The target is an Lrp/AsnC family transcriptional regulator from Dasania.

Target sequence: MTGTDELDRKIIDLLTTNSRESITQLAAALGVSRATVQERIRRLEKSRVIQSYTININPDYQRNLVSAHAMIAVDPKRNREVCNQLKKIPAIKSLYSVNGDYDVIAMLQEPTTEELDVQLEEIGCMEGVTRTSTLILLSKLL

Starting binder sequence: SSERNDYIYGDDYNKANNPEYLEKLIEEIEEIMEYLKENGADPRAYEIAKDFYDLKKRRLERLRAS

Here is the predicted structure of the unmutated complex.
Amino acid sequence: MTGTDELDRKIIDLLTTNSRESITQLAAALGVSRATVQERIRRLEKSRVIQSYTININPDYQRNLVSAHAMIAVDPKRNREVCNQLKKIPAIKSLYSVNGDYDVIAMLQEPTTEELDVQLEEIGCMEGVTRTSTLILLSKLL
Amino acid sequence: SSERNDYIYGDDYNKANNPEYLEKLIEEIEEIMEYLKENGADPRAYEIAKDFYDLKKRRLERLRAS
Repeated sequence: MTGTDELDRKIIDLLTTNSRESITQLAAALGVSRATVQERIRRLEKSRVIQSYTININPDYQRNLVSAHAMIAVDPKRNREVCNQLKKIPAIKSLYSVNGDYDVIAMLQEPTTEELDVQLEEIGCMEGVTRTSTLILLSKLL
Repeated sequence: SSERNDYIYGDDYNKANNPEYLEKLIEEIEEIMEYLKENGADPRAYEIAKDFYDLKKRRLERLRAS
């Protein structure tokens, strides 16, 4: 955050809320000129403080995806190999090294239960994986 | 959520080809399906549980036929 000022932070906050706000709308909201907003956004993009723009999709539109949380125990001698293989799996949306009875936790999503089951079986049978504990997500409550 | 509901879906895929494990897992999924049928408001939850039930039953049948 070094090198950003209060105006920069306000621009980021407004764009985080709605990244389709126009330069004119931002300028009006902040009480500054359009040229000022344009220059600030240009600098934030060039410096990679703003890395990319993306969307959030309504969960109701995504109802058909099937999700799982998988805890994975790995032979310590194969930990690097297993983790490198897991990183290549597109169905894995997040992957964390953890401490405790398991070594890795993964969040998976697939369009169908059969595809998810196949992927989980491939993970469970991977050389170096000694145990898994997988929770299939049934309902989103929030 | 009780610890039992979480255990029912704590599926160990390292044991995916063990018939005795699958039998126990299928029974646990059946219990969840009965609970969802009687108490669940979301038909999608039942459908997901039923899909996994069917997948596990088919796998068990294949293992026993070979």

Every structure and every effect on binding described here comes from computation, and none has been measured.

## Mutant 1: L36I + K56R

With L36I + K56R, the binder is predicted to bind worse than the starting design, which remains the baseline. Position 36, in the binder's first helix, only grazes target L138 with either side chain. In the second helix, arginine at 56 preserves lysine's salt bridge to target D117. These unchanged contacts don't explain the decline, and either mutation could be responsible.

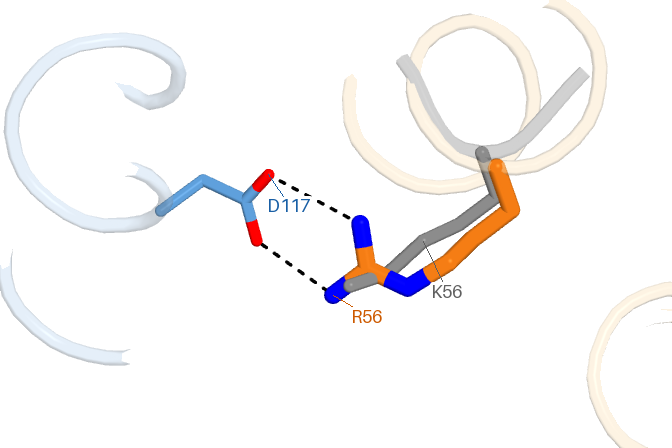
K56R beside target D117, with the old side chain in gray, the new one in orange and the target in blue. Each close-up shows one of several predicted models, with close polar atoms joined by dashes; the discussion ignores those that don't recur across predictions.

## Mutant 2: K56E

K56E leaves predicted affinity about where it was, and the baseline stays. The salt bridge to target D117 gives way to a close approach of like charges, and binder D11 loses its backbone hydrogen bonding to target T134. Meanwhile, binder Y9 picks up contacts with target M71 and S133, which may compensate.

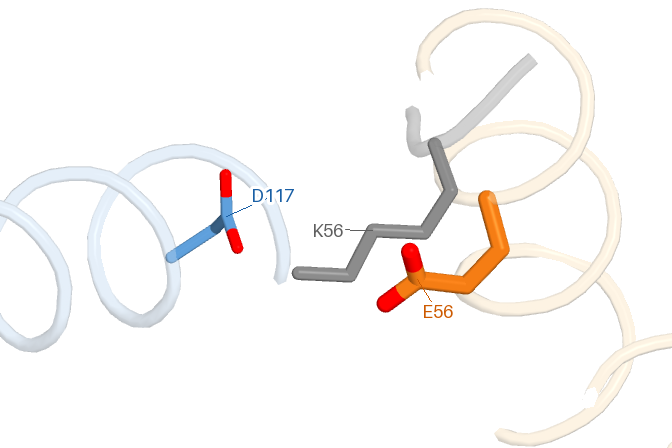
K56E next to target D117.

## Mutant 3: F52L

F52L is predicted to be harmless, but brings no clear gain and is not kept. From the second helix, phenylalanine lies against target T113, D117 and I136. The smaller leucine lets go of D117 but retains the others, while binder I48 gains contact with target V66. An aromatic ring seems dispensable here if a suitable hydrophobic side chain replaces it.

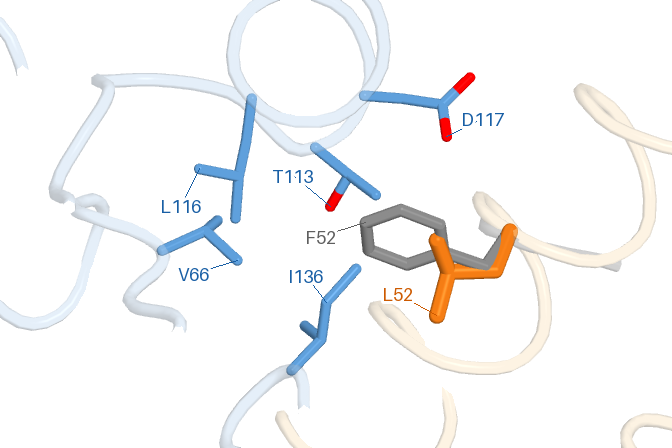
F52L among target V66, T113, L116, D117 and I136.

## Mutant 4: E3N + N14R

E3N + N14R improves the modelled interface and becomes the new baseline. Position 3, near the binder's N-terminus, has no lasting contact with the target before or after. In the loop following the binder's strand, N14 hydrogen-bonds to the backbone of target G124 and V129. Arginine instead rests against G124 and T130 and bonds to the T130 backbone. Elsewhere, binder N17 gains a hydrogen bond to target E121, and binder D51 loses its bond to target T113.

Arginine's long chain and polar tip plausibly suit a site offering both surface and backbone to engage, although the paired mutations can't be credited separately.

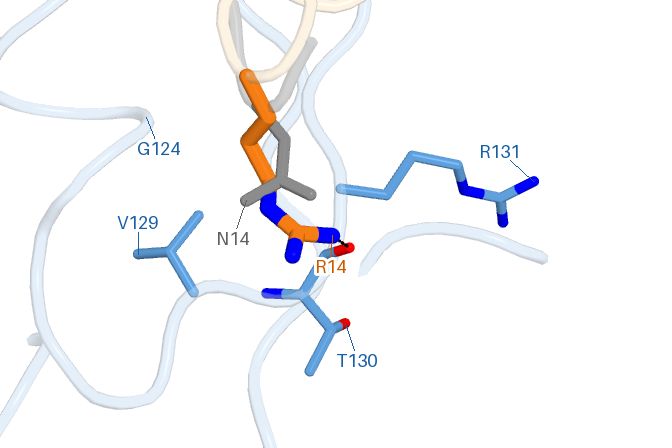
N14R with target G124, V129, T130 and R131.

## Mutant 5: F52I

With F52I, predicted affinity falls sharply, so phenylalanine stays. In this baseline its ring touches target T113, L116, D117 and I136, whereas isoleucine reaches only T113 and I136. Leucine was tolerated with those same partners, albeit in the starting design, so lost contact is probably not the whole story. Isoleucine branches close to the backbone, a shape that may fit this helical position poorly.

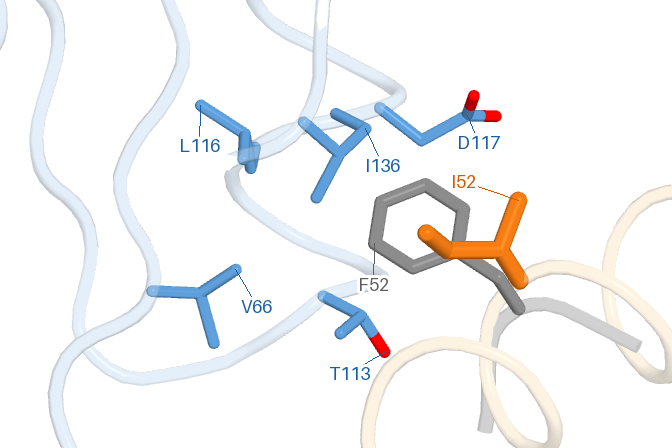
F52I facing target V66, T113, L116, D117 and I136.

## Mutant 6: A49I + R59N

A49I + R59N weakens the modelled interaction and is dropped. Both sites lie in the second helix. Isoleucine at 49 makes fuller contact with target L138 than alanine does, but the short, neutral asparagine at 59 gives up the salt bridge to target E121 and only brushes D117.

Binder D6 also loses its backbone bond to target L138, and binder Y7 comes away from target L135 and L137. The cost could come from the missing charge, from added bulk displacing the strand, or from both.

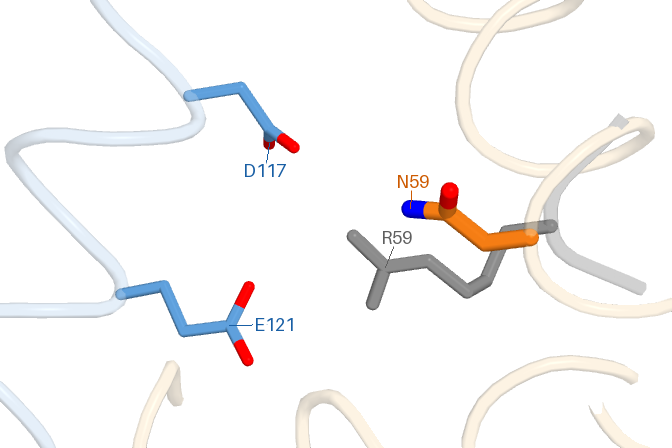
R59N with target D117 and E121.

## Mutant 7: I8L

I8L is predicted to be harmful, leaving the baseline as it is. I8 belongs to the binder's strand, where it pairs backbone to backbone with target I136 and nestles against I136 and L138. Leucine holds no consistent contact, and the binder's neighbouring D6 and Y7 lose contacts too. Branching next to the backbone generally favors strands, which may be why isoleucine does better here.

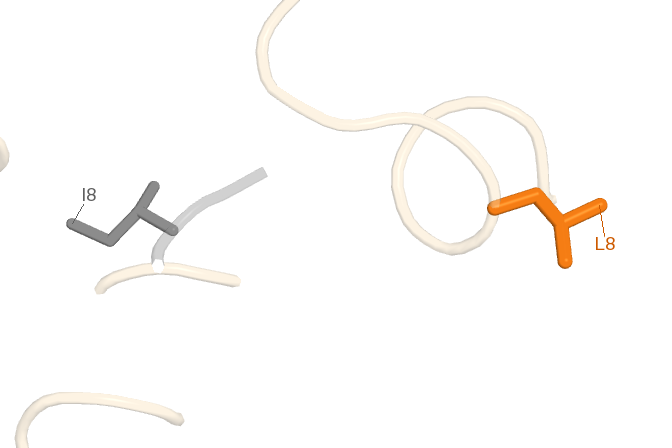
I8L, with the old binder laid onto the new pose and no target residue near enough to draw.

## Mutant 8: R44F + A49K

Under R44F + A49K the modelled interface deteriorates, and neither mutation is kept. R44, early in the second helix, hydrogen-bonds to the backbone of target R63 and L65. A phenylalanine side chain can't make such bonds and merely skims target L65 and L138. Lysine at 49 leans on L138, while binder D6 and Y7 lose contacts as in mutant 6. That repetition hints that a larger residue at 49 disturbs the strand, though neither mutant isolates it.

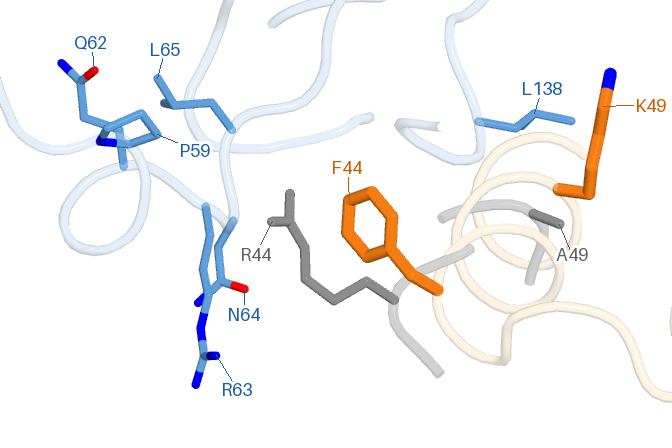
R44F + A49K near target R63, N64, L65 and L138.

## Mutant 9: N17A + D42P

The N17A + D42P mutant is predicted to bind worse and is set aside. Alanine at loop position 17 cannot keep asparagine's hydrogen bond to target E121. Position 42, in the loop before the second helix, stays in glancing contact with target S139. Binder D11 also loses its backbone bonding to target T134. The missing polar contacts are a plausible cause, but so is proline's rigidity.

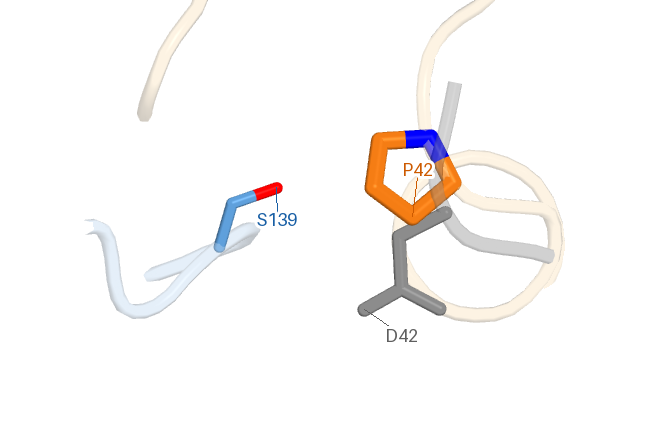
D42P beside target S139.

## Mutant 10: D42E

D42E lowers predicted affinity, so aspartate remains. The mutation preserves the charge and lengthens the side chain, and both versions scarcely reach target S139. Farther away, binder Y7 loses contact with target L137, and binder R44 no longer rests against target R63. The local contacts offer no explanation, so the effect may be indirect.

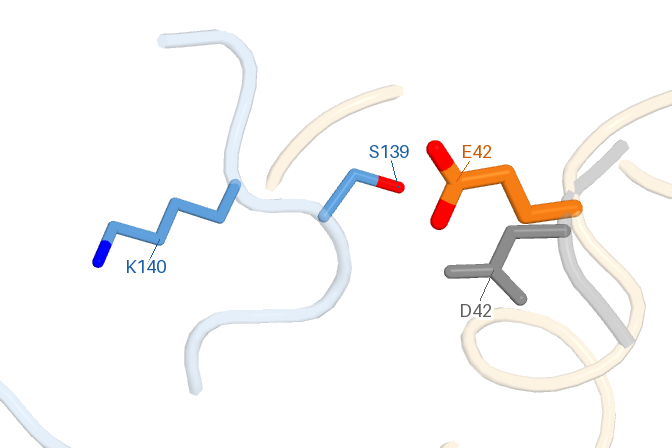
D42E with target S139 and K140.

## Mutant 11: Y13M + R44E

Y13M + R44E makes the modelled interaction much weaker and is discarded. From the binder's loop, Y13 lays its ring against target D117, L120, E121 and T134 and hydrogen-bonds to D117. Methionine, lacking both ring and hydroxyl, keeps only the L120 contact and a backbone bond to target T132.

Glutamate at 44 forms a salt bridge with target R63 but forfeits arginine's bonds to the target backbone. Binder D11 and D12 lose hydrogen bonds as well. Either mutation could be costly, and the new charge pair does not rescue the combination.

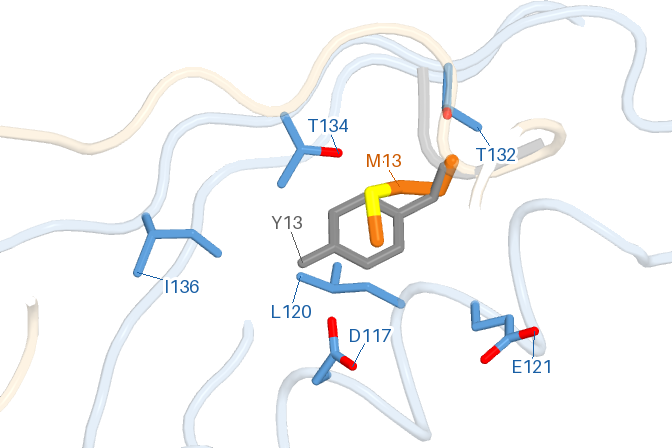
Y13M among target D117, L120, E121, T132, T134 and I136.

## Mutant 12: D51E + L55E

D51E + L55E is predicted to be very harmful, and the baseline holds. On the second helix, glutamate at 51 stays against target T113 and adds a hydrogen bond to it. At 55, a leucine lying against target E114 and D117 becomes a negative charge close to D117. Binder R44 also loses its hold on target R63. Lost packing and repulsion at this acidic patch are a likely explanation, though L55E is not tested alone.

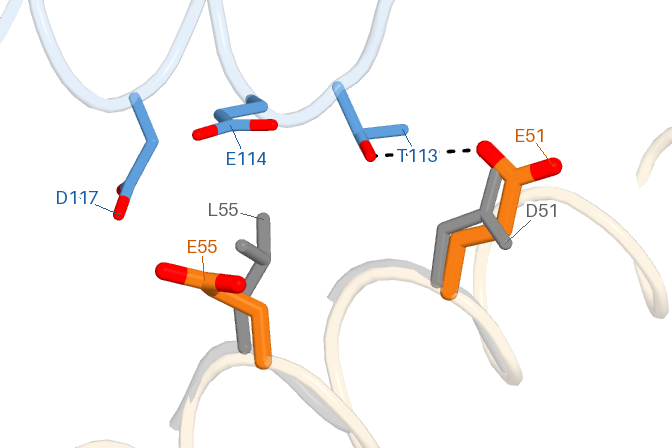
D51E + L55E opposite target T113, E114 and D117.

## Mutant 13: D6Y + R14N

With D6Y + R14N, the modelled interface deteriorates badly, and the pair is not adopted. Tyrosine at 6, just before the binder's strand, touches target L141, but the backbone bond to target L138 disappears, as does the pairing of binder I8 with target I136. Asparagine at 14 restores its original bonds to the backbone of target G124 and V129. The result fits a preference for arginine at 14, but the loosened strand could also account for it.

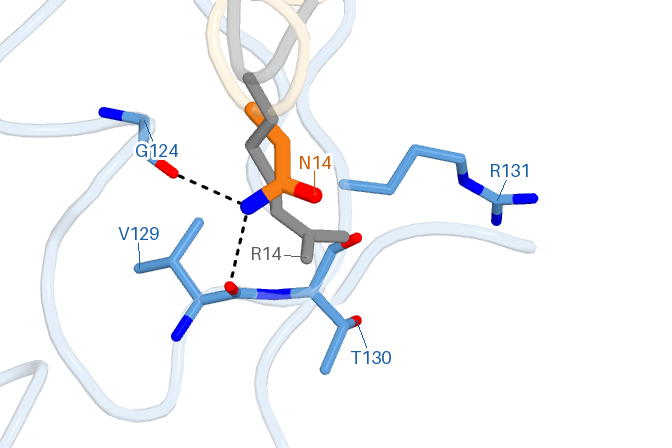
R14N with target G124, V129, T130 and R131.

## Mutant 14: Y9N

Y9N raises predicted affinity and joins E3N + N14R in the baseline. This strand position sits against target L135 whether it holds tyrosine or asparagine. As a lone mutation it earns the credit, but the contacts don't reveal why. Perhaps the smaller side chain is easier to accommodate where the strands meet.

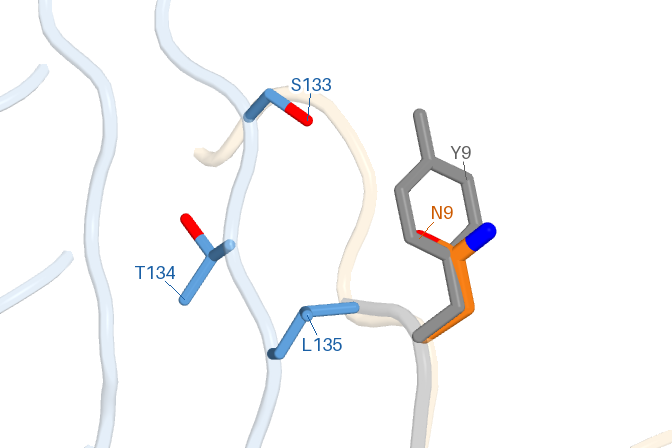
Y9N alongside target S133, T134 and L135.

## Mutant 15: R14H

The R14H mutant is predicted to bind far worse, so arginine is retained. Histidine hydrogen-bonds to the backbone of target G124, V129 and T130 and still lies against T130 and R131. However, arginine's packing against G124 is gone, along with the bond from binder N17 to target E121. Extra hydrogen bonds at this position are evidently no guarantee, and arginine's reach or positive charge may matter more.

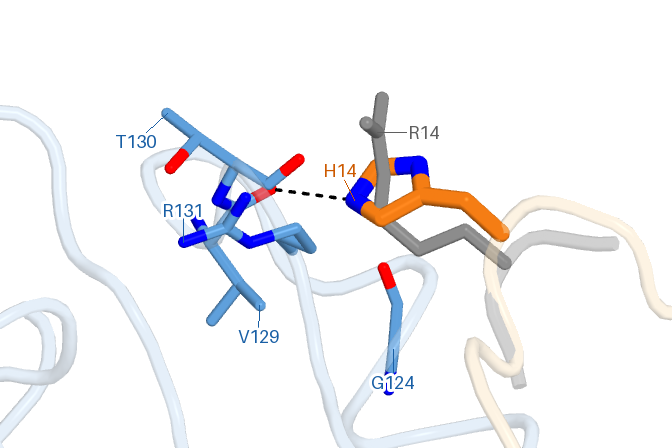
R14H beside target G124, V129, T130 and R131.

## Mutant 16: N5A

N5A leaves the modelled interaction essentially unchanged and is not carried forward. Either residue in this N-terminal loop makes only marginal contact with target L138 and S139. Binder D6 gains a backbone bond to target S139 without evident benefit. The side chain at 5 appears to contribute little.

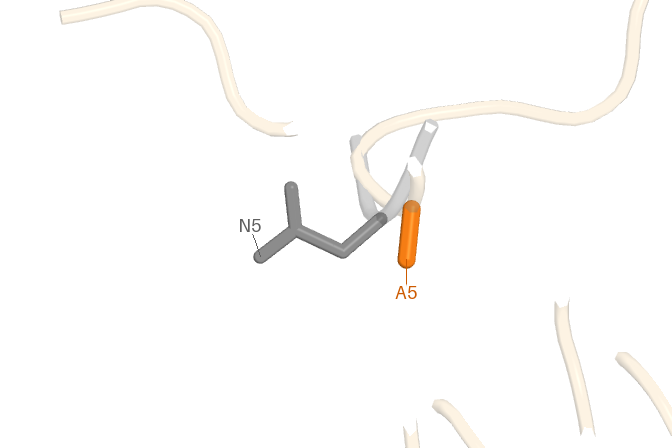
N5A, with no target residue close enough to be shown.

## Mutant 17: I8L

I8L, now made in the baseline containing Y9N, causes a steep fall in predicted affinity and is again rejected. This time leucine keeps the backbone pairing with target I136 and the packing against I136 and L138. Binder N9 loses contact with target L135, while binder R14 gains a bond to the backbone of target V129. These small shifts hardly explain so large a drop, but both I8L results fit a strand that prefers isoleucine's shape.

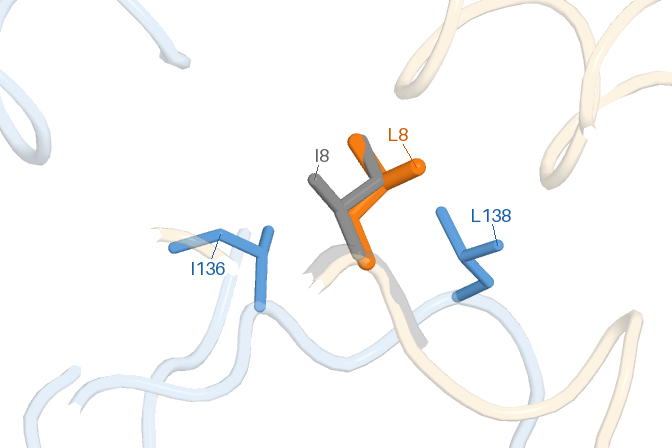
I8L against target I136 and L138.

## Mutant 18: G10L

With G10L the modelled interaction gets weaker, and glycine stays. Both residues pair the binder's strand with the backbone of target T134, and leucine adds contact with target I136. The contacts alone don't account for the loss. One possibility is that a bulky side chain strains a spot where glycine fits easily.

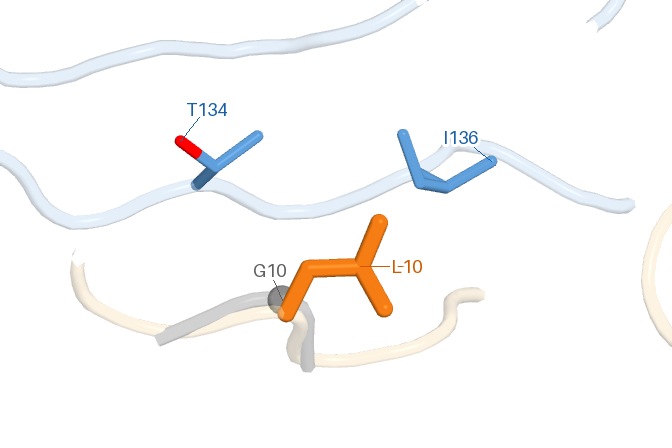
G10L next to target T134 and I136.

## What this target wants

The best design carries E3N + Y9N + N14R. It is predicted to bind far better than the starting design, and its interface is modelled with confidence.

Final binder sequence: SSNRNDYINGDDYRKANNPEYLEKLIEEIEEIMEYLKENGADPRAYEIAKDFYDLKKRRLERLRAS

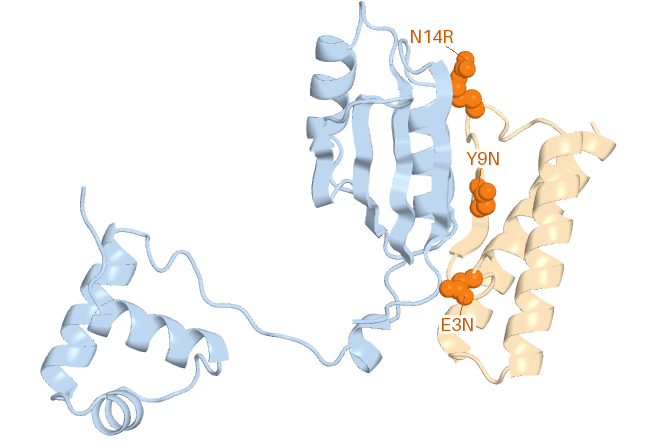
The whole final complex, with the target in pale blue, the binder in pale orange and the side chains of E3N + Y9N + N14R as orange spheres.

The predictions favor a binder that lays a strand along target T134 to L138, using the backbone of binder positions 6, 8, 10 and 11. Among the residues tried, isoleucine is preferred at 8, asparagine at 9 and glycine at 10. In the following loop, the best model has tyrosine at 13 spanning target D117, L120 and E121, arginine at 14 reaching target G124 and T130, and asparagine at 17 hydrogen-bonding to target E121.

On the binder's second helix, the favored pattern is hydrophobic contact flanked by positive charge. Phenylalanine at 52 covers target T113 and I136, with leucine tolerated in the starting design, and leucine at 55 lies against target E114 and D117. Arginine at 44 bonds to the target backbone around R63. Binder K56 and R59 meet the acidic target pair D117 and E121, although the charge at 56 appears negotiable.

The models argue against leucine at binder positions 8 or 10, histidine at 14, glutamate at 42 and isoleucine at 52. Less certainly, since the evidence comes from paired mutations, they also discourage bulk at 49, an acid at 55 and replacing Y13, R44 or R59. Even a conservative swap, or one that adds a contact, can lower predicted affinity, so each side chain needs to suit its own strand, loop or helix as well as the target surface it faces.